The target is a periplasmic protein from Sulfurospirillum.

Target sequence: MMIRIFLSLIMALSAYSAQKSQDIEIPRTAYKDIYKYYLLEVGKQATVNYVVLRRQSFDTILYIKAEINCPSRYFRQIGYNAKSARNIPANNLTEWYQPAIGTIESDIVSYVCR

Starting antibody Fv, numbered sequentially along each chain: VH: EVQLVQSGAEVKKPGSSVKVSCKASGYTFTDYFISWVRQAPGQGLEWMGVIDPKDGGTNYAQKFQGRVTITADESTSTAYMELSSLRSEDTAVYYCARLGAVRKKGSIYWGQGTLVTVSS VL: NFMLTQPHSVSESPGKTVTISCTRSSGSILITKVQWYQQRPGSAPTTVIYENSKRSSGVPDRFSGSIDSSSNSASLTISGLKTEDEADYYCQSSDYILGTLVFGGGTKLTVL

The predicted pose of the binder on its target:
Amino acid sequence: MMIRIFLSLIMALSAYSAQKSQDIEIPRTAYKDIYKYYLLEVGKQATVNYVVLRRQSFDTILYIKAEINCPSRYFRQIGYNAKSARNIPANNLTEWYQPAIGTIESDIVSYVCR
Amino acid sequence: EVQLVQSGAEVKKPGSSVKVSCKASGYTFTDYFISWVRQAPGQGLEWMGVIDPKDGGTNYAQKFQGRVTITADESTSTAYMELSSLRSEDTAVYYCARLGAVRKKGSIYWGQGTLVTVSS
Amino acid sequence: NFMLTQPHSVSESPGKTVTISCTRSSGSILITKVQWYQQRPGSAPTTVIYENSKRSSGVPDRFSGSIDSSSNSASLTISGLKTEDEADYYCQSSDYILGTLVFGGGTKLTVL
Repeated sequence: MMIRIFLSLIMALSAYSAQKSQDIEIPRTAYKDIYKYYLLEVGKQATVNYVVLRRQSFDTILYIKAEINCPSRYFRQIGYNAKSARNIPANNLTEWYQPAIGTIESDIVSYVCR
Repeated sequence: EVQLVQSGAEVKKPGSSVKVSCKASGYTFTDYFISWVRQAPGQGLEWMGVIDPKDGGTNYAQKFQGRVTITADESTSTAYMELSSLRSEDTAVYYCARLGAVRKKGSIYWGQGTLVTVSS
Repeated sequence: NFMLTQPHSVSESPGKTVTISCTRSSGSILITKVQWYQQRPGSAPTTVIYENSKRSSGVPDRFSGSIDSSSNSASLTISGLKTEDEADYYCQSSDYILGTLVFGGGTKLTVL
């Protein structure tokens, strides 16, 4: 959901603080699955970090948008897009939770909040 | 030439386990995922699971979760599939297949198949 | 979760053309790649088409694969049918959410 009151100002501030990553693979603490996760974008809006990830398997790529609250180490998924990293809809919005140690979500939080 | 050569046929009793090997050659073993697929007599192809030989990461079909273990040994370029708690319904030909990868394009290559017969 | 639906059997005469369909029940067929496998009786499957339309090495150009987004389906077309083409044919795609492979039920091609 966009905050329309702050659209132009937030876009300017987000662009000011937003920085594309260099497609860096998220270090894993445990290997539990076939996926590799690459950090494509990190941005900050107020107290929340927005991240865009590329999840890569043997034959597919999925782009994932998520949010992280670093002080609490809470994570939530916003959505995914199989075609593009740029227009990721809110099609898989989850509640905020603290990921269990060893999960990919926990590893993403640790990397982003380092 | 890409080749996947599987271990020979096995006859097993119910309740036992079977471990089928799949030796790969003709390509860099860690560049491609290995999948396991079975085919019961007169039936279609049924996916069991997949491994990334580079780091041992796996994914299994829900039906086999808890009974199947897929492993890979980079030093011998060999993948393994172990199925435990065998029952007569597990009688099938078991295939390994090398999948195409997102960054390493290519066709899918199949092993010759391993017949596993489960009978008392 | 989705299914790939194929006709149970098709038949056609030598020299003719046959098309085998493969319909995806949910999610867009355009997101993932479709493979086609040929399996002759008593033999392992071999790949004839990968990545929707690419022929495996040694597969004659009379084999072609295509995608129809409006019907959410893939097709294998075999022209100039030969008696050696008599086999079971399977389509296969993947579930990009679950990271699993999904096979169609298979189609028995009879060349009469």

All structures and binding outcomes here are computed predictions rather than measurements.

## Variant 1: VH 33

The first change puts tyrosine in place of VH Phe33, which rests against target Ile34 and Phe58. With this change, affinity will probably increase. The ring keeps both contacts, adds target Ser57 and hydrogen-bonds to the Ile34 backbone, so the new hydroxyl likely explains the gain. This variant becomes the parent for further changes.

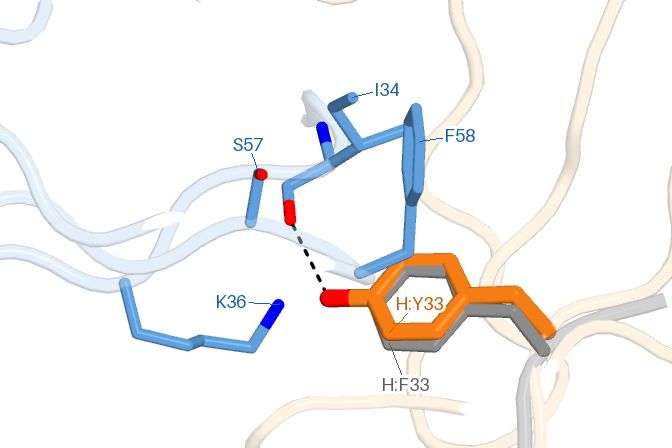
Tyrosine in place of VH Phe33, with the old side chain gray, the new one orange, and target Ile34, Lys36, Ser57 and Phe58 blue. Dashes in these pictures mark polar contacts in a single prediction; the text counts only contacts that most of the models share.

## Variant 2: VL 94 and 98

Threonine goes in place of VL Ser94, which hydrogen-bonds to target Asp59, and isoleucine in place of VL Leu98, whose backbone bonds to target Tyr35. The pair is predicted to hurt binding. Thr94 keeps its bond and adds packing on target Phe58, Asp59 and Thr60, but Ile98 loses the Tyr35 bond. Either branched side chain could be distorting the loop.

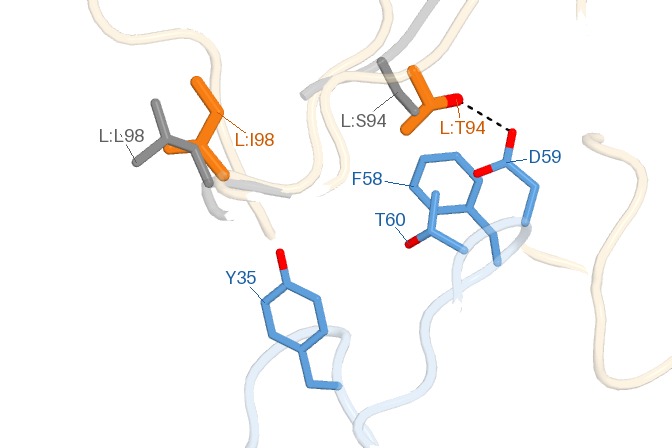
Threonine at VL 94 and isoleucine at VL 98, with target Tyr35, Phe58, Asp59 and Thr60.

## Variant 3: VH 50 and 57

This variant has methionine in place of VH Val50, which contacts target Ile34 and Phe58, and aspartate in place of VH Gly57, which grazes target Lys32, Asp33 and Ile34. Calculations indicate that the pair strongly disfavors complex formation. No reliable pose emerges, so crowding by the larger side chains is only a guess.

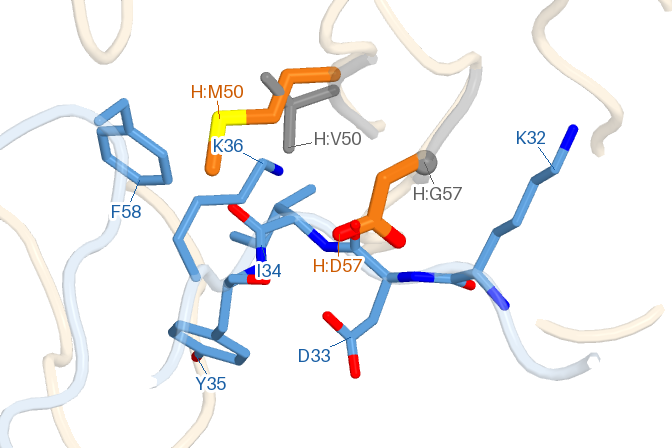
Methionine at VH 50 and aspartate at VH 57, overlaid on the parent's pose, with target Lys32 through Lys36 and Phe58.

## Variant 4: VL 31 and 98

Aspartate goes in place of VL Ile31, which lies against target Ala82 and Lys83, and glutamate in place of VL Leu98, backbone-bonded to target Tyr35. With these changes, affinity will probably decrease. Both acids make only faint contact, although the VL Tyr96 backbone picks up a bond to Tyr35. Asp31 forms no salt bridge with Lys83, so it seems to give up packing for little return.

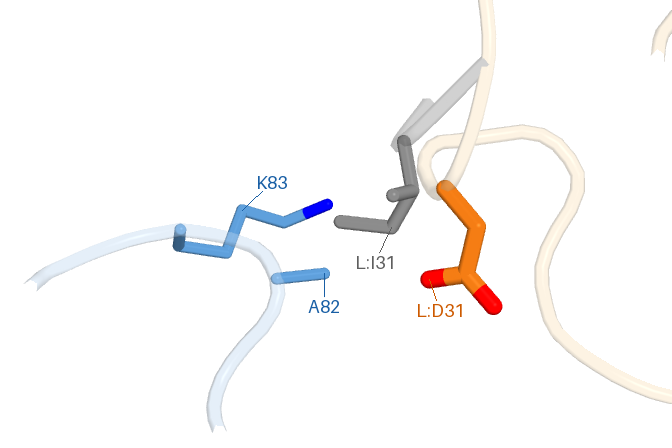
Aspartate in place of VL Ile31, with target Ala82 and Lys83.

## Variant 5: VH 99

Next comes valine in place of VH Leu99, which sits against target Phe58. The change is predicted to hurt binding badly. The complex cannot be modelled with confidence, but the shorter valine plausibly fails to reach the aromatic ring.

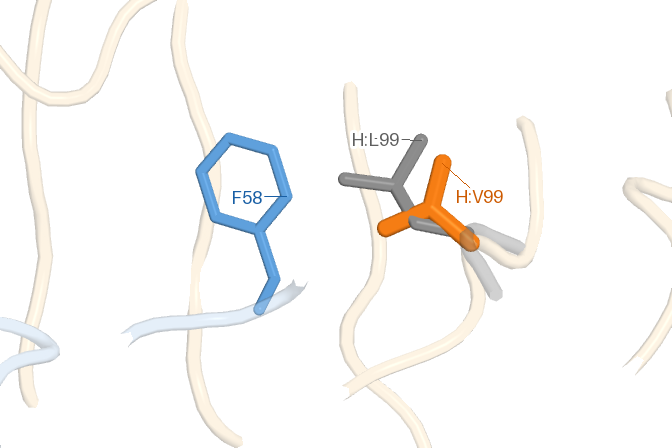
Valine in place of VH Leu99, with target Phe58.

## Variant 6: VH 57

The only change is leucine in place of VH Gly57, which skims the target loop from Lys32 to Ile34. Calculations indicate that it strongly disfavors complex formation, and they yield no dependable pose. Together with variant 3, this suggests that the position has little room or needs glycine's backbone flexibility.

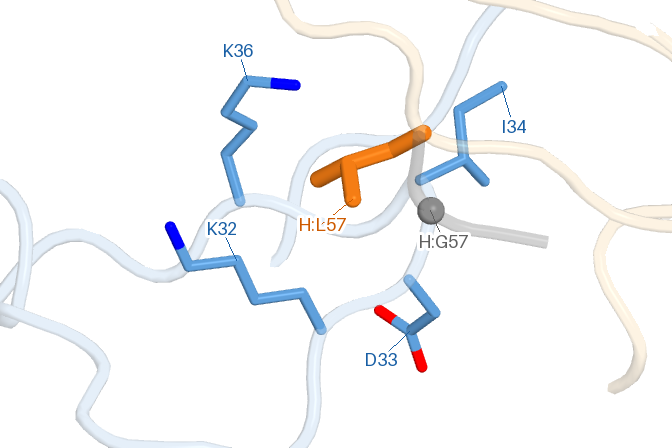
Leucine in place of VH Gly57, with target Lys32, Asp33, Ile34 and Lys36.

## Variant 7: VH 52 and 55

Tyrosine goes in place of VH Asp52 and serine in place of VH Asp55. Both aspartates form salt bridges with target Lys36, and the Asp55 backbone bonds to target Lys32. With these changes, affinity will probably increase greatly.

Tyr52 now lies against Lys36, and Ser55 against target Tyr31. The VH Val102 backbone bond moves from target Phe58 to Ser57, while VH Lys54 and Arg103 sit near like charges, target Lys36 and Arg54 respectively. Packing may be worth more here than salt bridges, which compete with water, though neither change can claim the gain alone. This is the new parent.

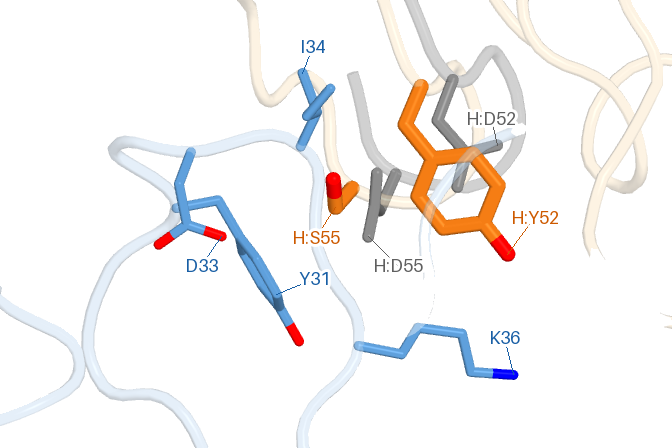
Tyrosine at VH 52 and serine at VH 55, with target Tyr31, Asp33, Ile34 and Lys36.

## Variant 8: VH 100

Serine goes in place of VH Gly100, which just brushes target Phe58. The change is expected to hurt binding. Serine engages Phe58 no further, while VH Ser55 gains a bond to the target Asp33 backbone and VL Ile31 gains contact with target Lys83. These contacts do not explain the loss.

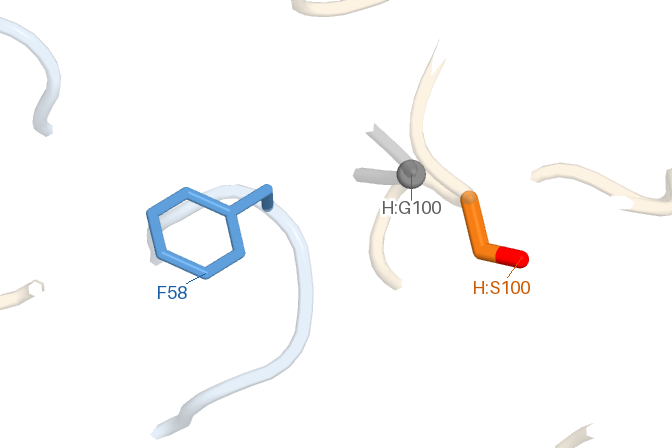
Serine in place of VH Gly100, with target Phe58.

## Variant 9: VH 33 and VL 96

Phenylalanine returns in place of VH Tyr33, which bonds to the target Ile34 backbone, and serine goes in place of VL Tyr96, which covers target Thr60, Leu62 and Ala82. Calculations indicate that the pair disfavors complex formation. Ser96 retains Thr60 and its backbone bond to target Arg55, but the Ile34 bond and the Leu62 and Ala82 contacts disappear. VH Val102 also loses packing, and these losses apparently outweigh new contacts at VH Tyr52 and Ser55.

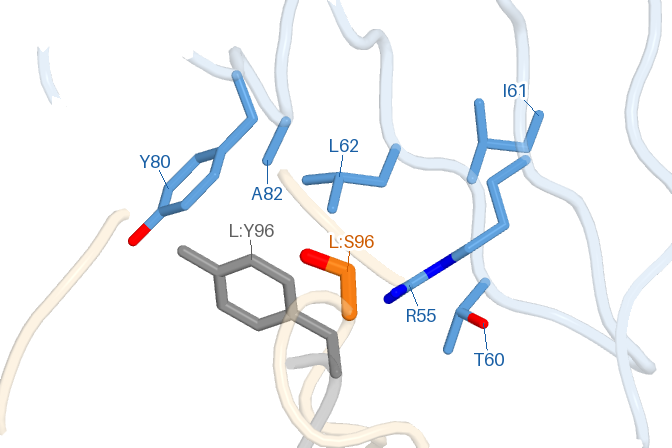
Serine in place of VL Tyr96, with target Arg55, Thr60, Leu62 and Ala82.

## Variant 10: VH 100 and VL 97

Serine in place of VH Gly100, beside target Phe58, now comes with valine in place of VL Ile97, which leans on target Tyr80. With both, affinity will probably fall sharply. Neither new residue makes firm contact, and VH Val102 loses its backbone bond to target Ser57. The drop exceeds that for Ser100 alone, suggesting that isoleucine's reach to Tyr80 matters.

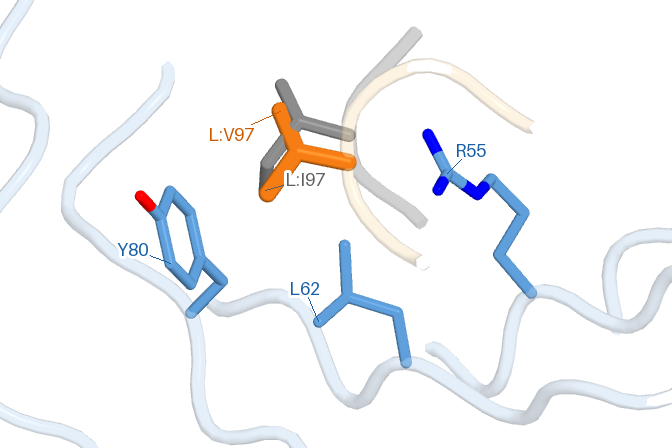
Valine in place of VL Ile97, with target Arg55, Leu62 and Tyr80.

## Variant 11: VH 33 and 52

Phenylalanine goes in place of VH Tyr33, bonded to the target Ile34 backbone, and asparagine in place of VH Tyr52, which rests on target Lys36. The pair is predicted to hurt binding severely. Phe33 loses that bond and its contact with target Ser57, while Asn52 touches Ile34 instead of Lys36. Backbone bonds regained at VL 97 and 98 seem unable to compensate.

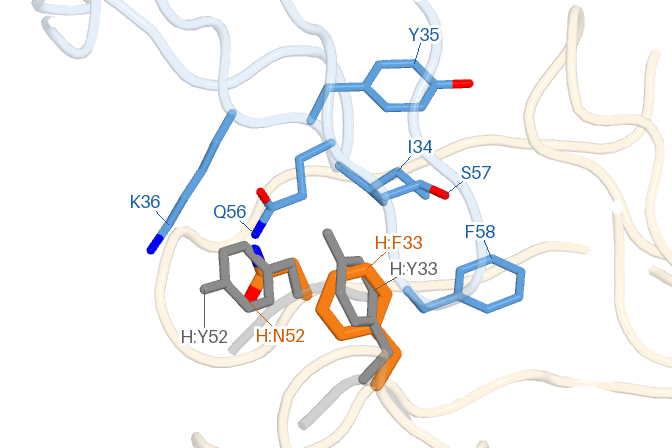
Phenylalanine at VH 33 and asparagine at VH 52, with target Ile34, Lys36, Ser57 and Phe58.

## Variant 12: VH 100 and VL 96

Serine goes in place of both VH Gly100, at the edge of target Phe58, and VL Tyr96, which contacts target Thr60, Leu62 and Ala82. Calculations indicate that the pair favors complex formation.

This time Ser100 hydrogen-bonds to the Phe58 backbone, and Ser96 still holds target Arg55 and Thr60. VH Tyr52 adds target Tyr31 and Ile34, and VH Ser55 bonds to the target Asp33 backbone, though VH Val102 and VL Ser94 shed some contacts. Each serine appears earlier in a poorer variant, so the benefit probably depends on context: removing the bulky ring may let Ser100 settle within bonding distance. Both changes pass into the parent.

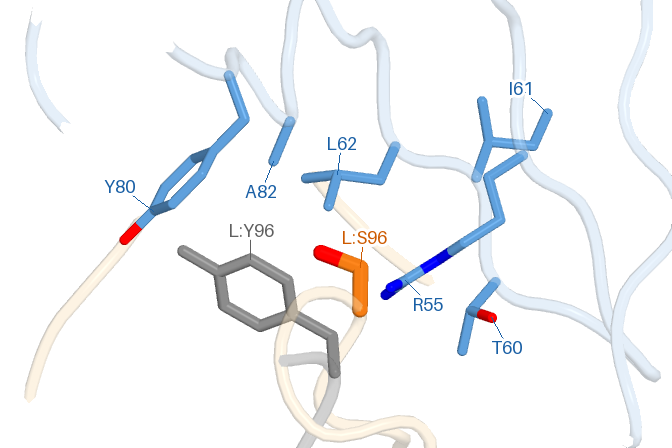
Serine in place of VL Tyr96, with target Arg55, Thr60, Leu62 and Ala82.

## Variant 13: VH 54 and VL 98

Tryptophan goes in place of VH Lys54, near the like charge of target Lys36, and isoleucine in place of VL Leu98, now only grazing target Tyr35. With these changes, affinity will probably drop steeply. Trp54 contacts target Tyr31 and Lys36, VH Tyr52 loses Tyr31, and Ile98 stays marginal. Tryptophan may displace its neighbor, but Ile98 also features in variant 2, so the cause is unclear.

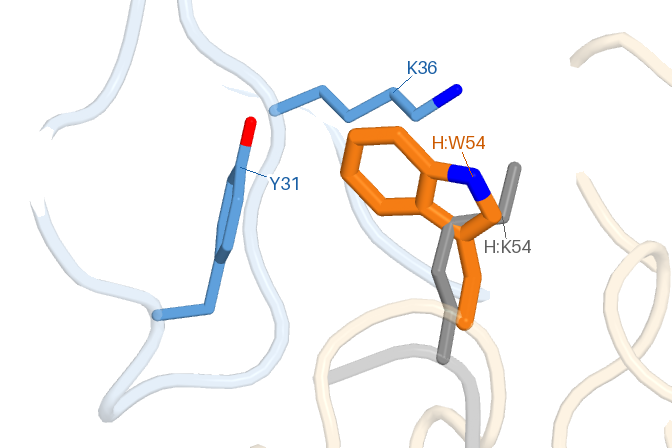
Tryptophan in place of VH Lys54, with target Tyr31 and Lys36.

## Variant 14: VH 33 and 55

This variant has phenylalanine in place of VH Tyr33 and valine in place of VH Ser55, whose hydroxyls bond to the target backbone at Ile34 and Asp33 respectively. The pair is expected to hurt binding greatly. Both bonds vanish, and VH Tyr52 loses target Tyr31 and Ile34. The hydroxyls likely help hold this target loop against VH.

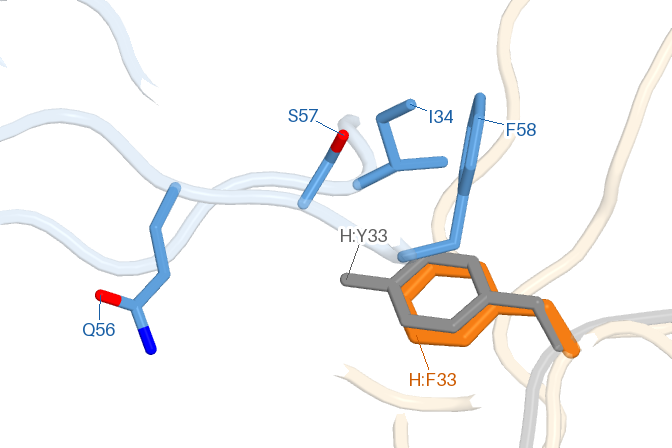
Phenylalanine in place of VH Tyr33, with target Ile34, Gln56, Ser57 and Phe58.

## Variant 15: VH 100 and 103

Proline goes in place of VH Ser100, bonded to the target Phe58 backbone, and glutamate in place of VH Arg103, which pairs with target Asp23 but sits near target Arg54. Calculations indicate that the pair is roughly neutral toward complex formation. Proline loses the bond, while Glu103 trades Asp23 for a salt bridge with target Lys36 and a hydrogen bond to target Gln56. Gains and losses may cancel, and the parent stays.

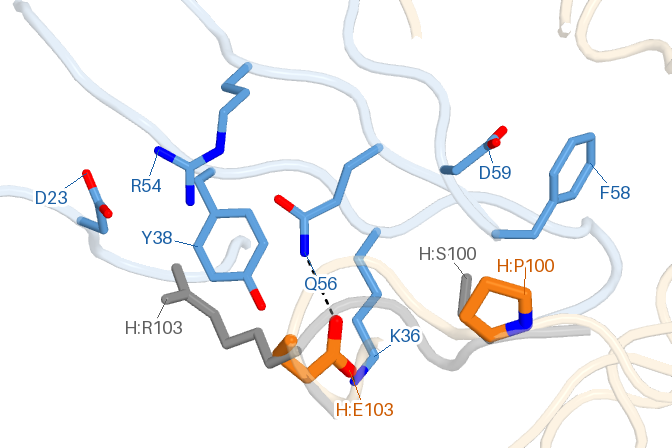
Proline at VH 100 and glutamate at VH 103, with target Asp23, Lys36, Arg54, Gln56 and Phe58.

## Variant 16: VL 94 and 100

Glutamine goes in place of VL Ser94, the hydrogen-bond partner of target Asp59, and phenylalanine in place of VL Thr100, which brushes target Phe58. With both, affinity will probably decrease greatly. The antibody docks differently, with Gln94 grazing target Tyr35 and Phe100 finding no consistent partner. The added bulk may not fit the parent's arrangement.

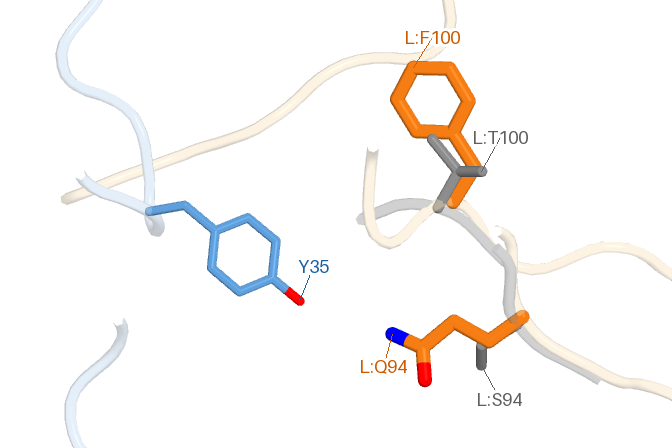
Glutamine at VL 94 and phenylalanine at VL 100, with target Tyr35 and the parent overlaid on the variant's pose.

## Variant 17: VH 52 and VL 98

Methionine goes in place of VH Tyr52, nestled among target Tyr31, Ile34 and Lys36, and valine in place of VL Leu98, which skims target Tyr35. The pair is predicted to hurt binding badly. Met52 scarcely reaches Ile34, Val98 remains peripheral, and VH Ser55 loses its bond to target Asp33. The missing ring is the likelier cause, though valine may contribute.

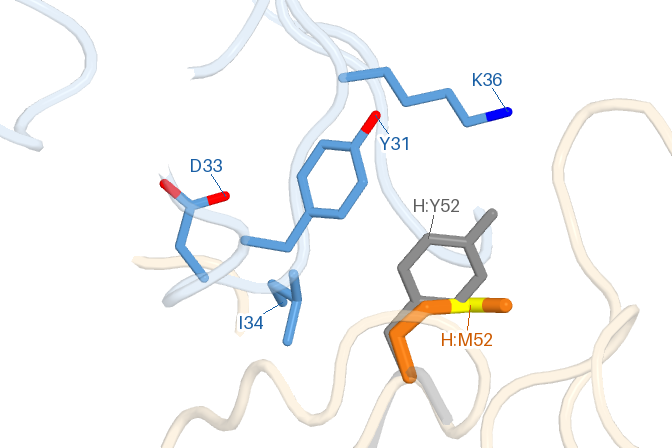
Methionine in place of VH Tyr52, with target Tyr31, Asp33, Ile34 and Lys36.

## What this target wants

The best design is variant 12, predicted to bind far better than the start. It carries VH Tyr33, Tyr52, Ser55 and Ser100, plus VL Ser96.

Final sequence: VH: EVQLVQSGAEVKKPGSSVKVSCKASGYTFTDYYISWVRQAPGQGLEWMGVIYPKSGGTNYAQKFQGRVTITADESTSTAYMELSSLRSEDTAVYYCARLSAVRKKGSIYWGQGTLVTVSS VL: NFMLTQPHSVSESPGKTVTISCTRSSGSILITKVQWYQQRPGSAPTTVIYENSKRSSGVPDRFSGSIDSSSNSASLTISGLKTEDEADYYCQSSDSILGTLVFGGGTKLTVL

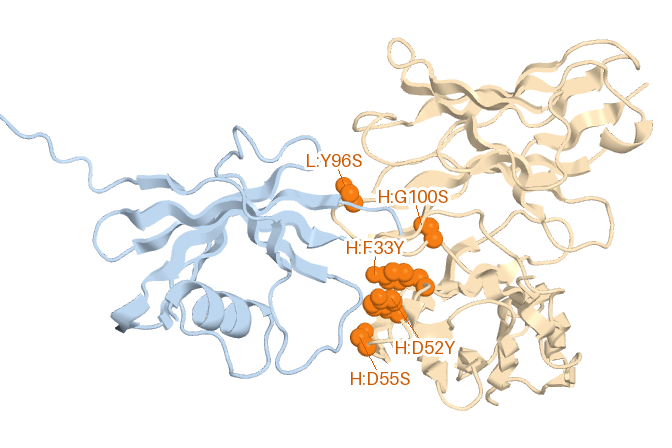
The final complex, with the target pale blue, the binder pale orange and the changed side chains as orange spheres.

Along the target loop around Ile34, the predictions favor rings for packing and hydroxyls for bonding to the backbone: tyrosine at VH 33 and 52, and serine at VH 55. The latter two together outperform a pair of acids bridging to target Lys36.

Around target Phe58 and Asp59, they favor leucine's hydrophobic reach at VH 99 and a small hydrogen-bond donor at VL 94. Serine at VH 100 is favored when paired with serine at VL 96. Isoleucines at VL 97 and 31 appear worth keeping for their packing against target Tyr80 and against Ala82 and Lys83, respectively.

The predictions argue against replacing VH Gly57 or shortening VH Leu99 or VL Ile97. Variants that enlarge VL Ser94, replace VL Leu98 or put tryptophan at VH 54 also fare poorly, though that evidence comes only from paired changes.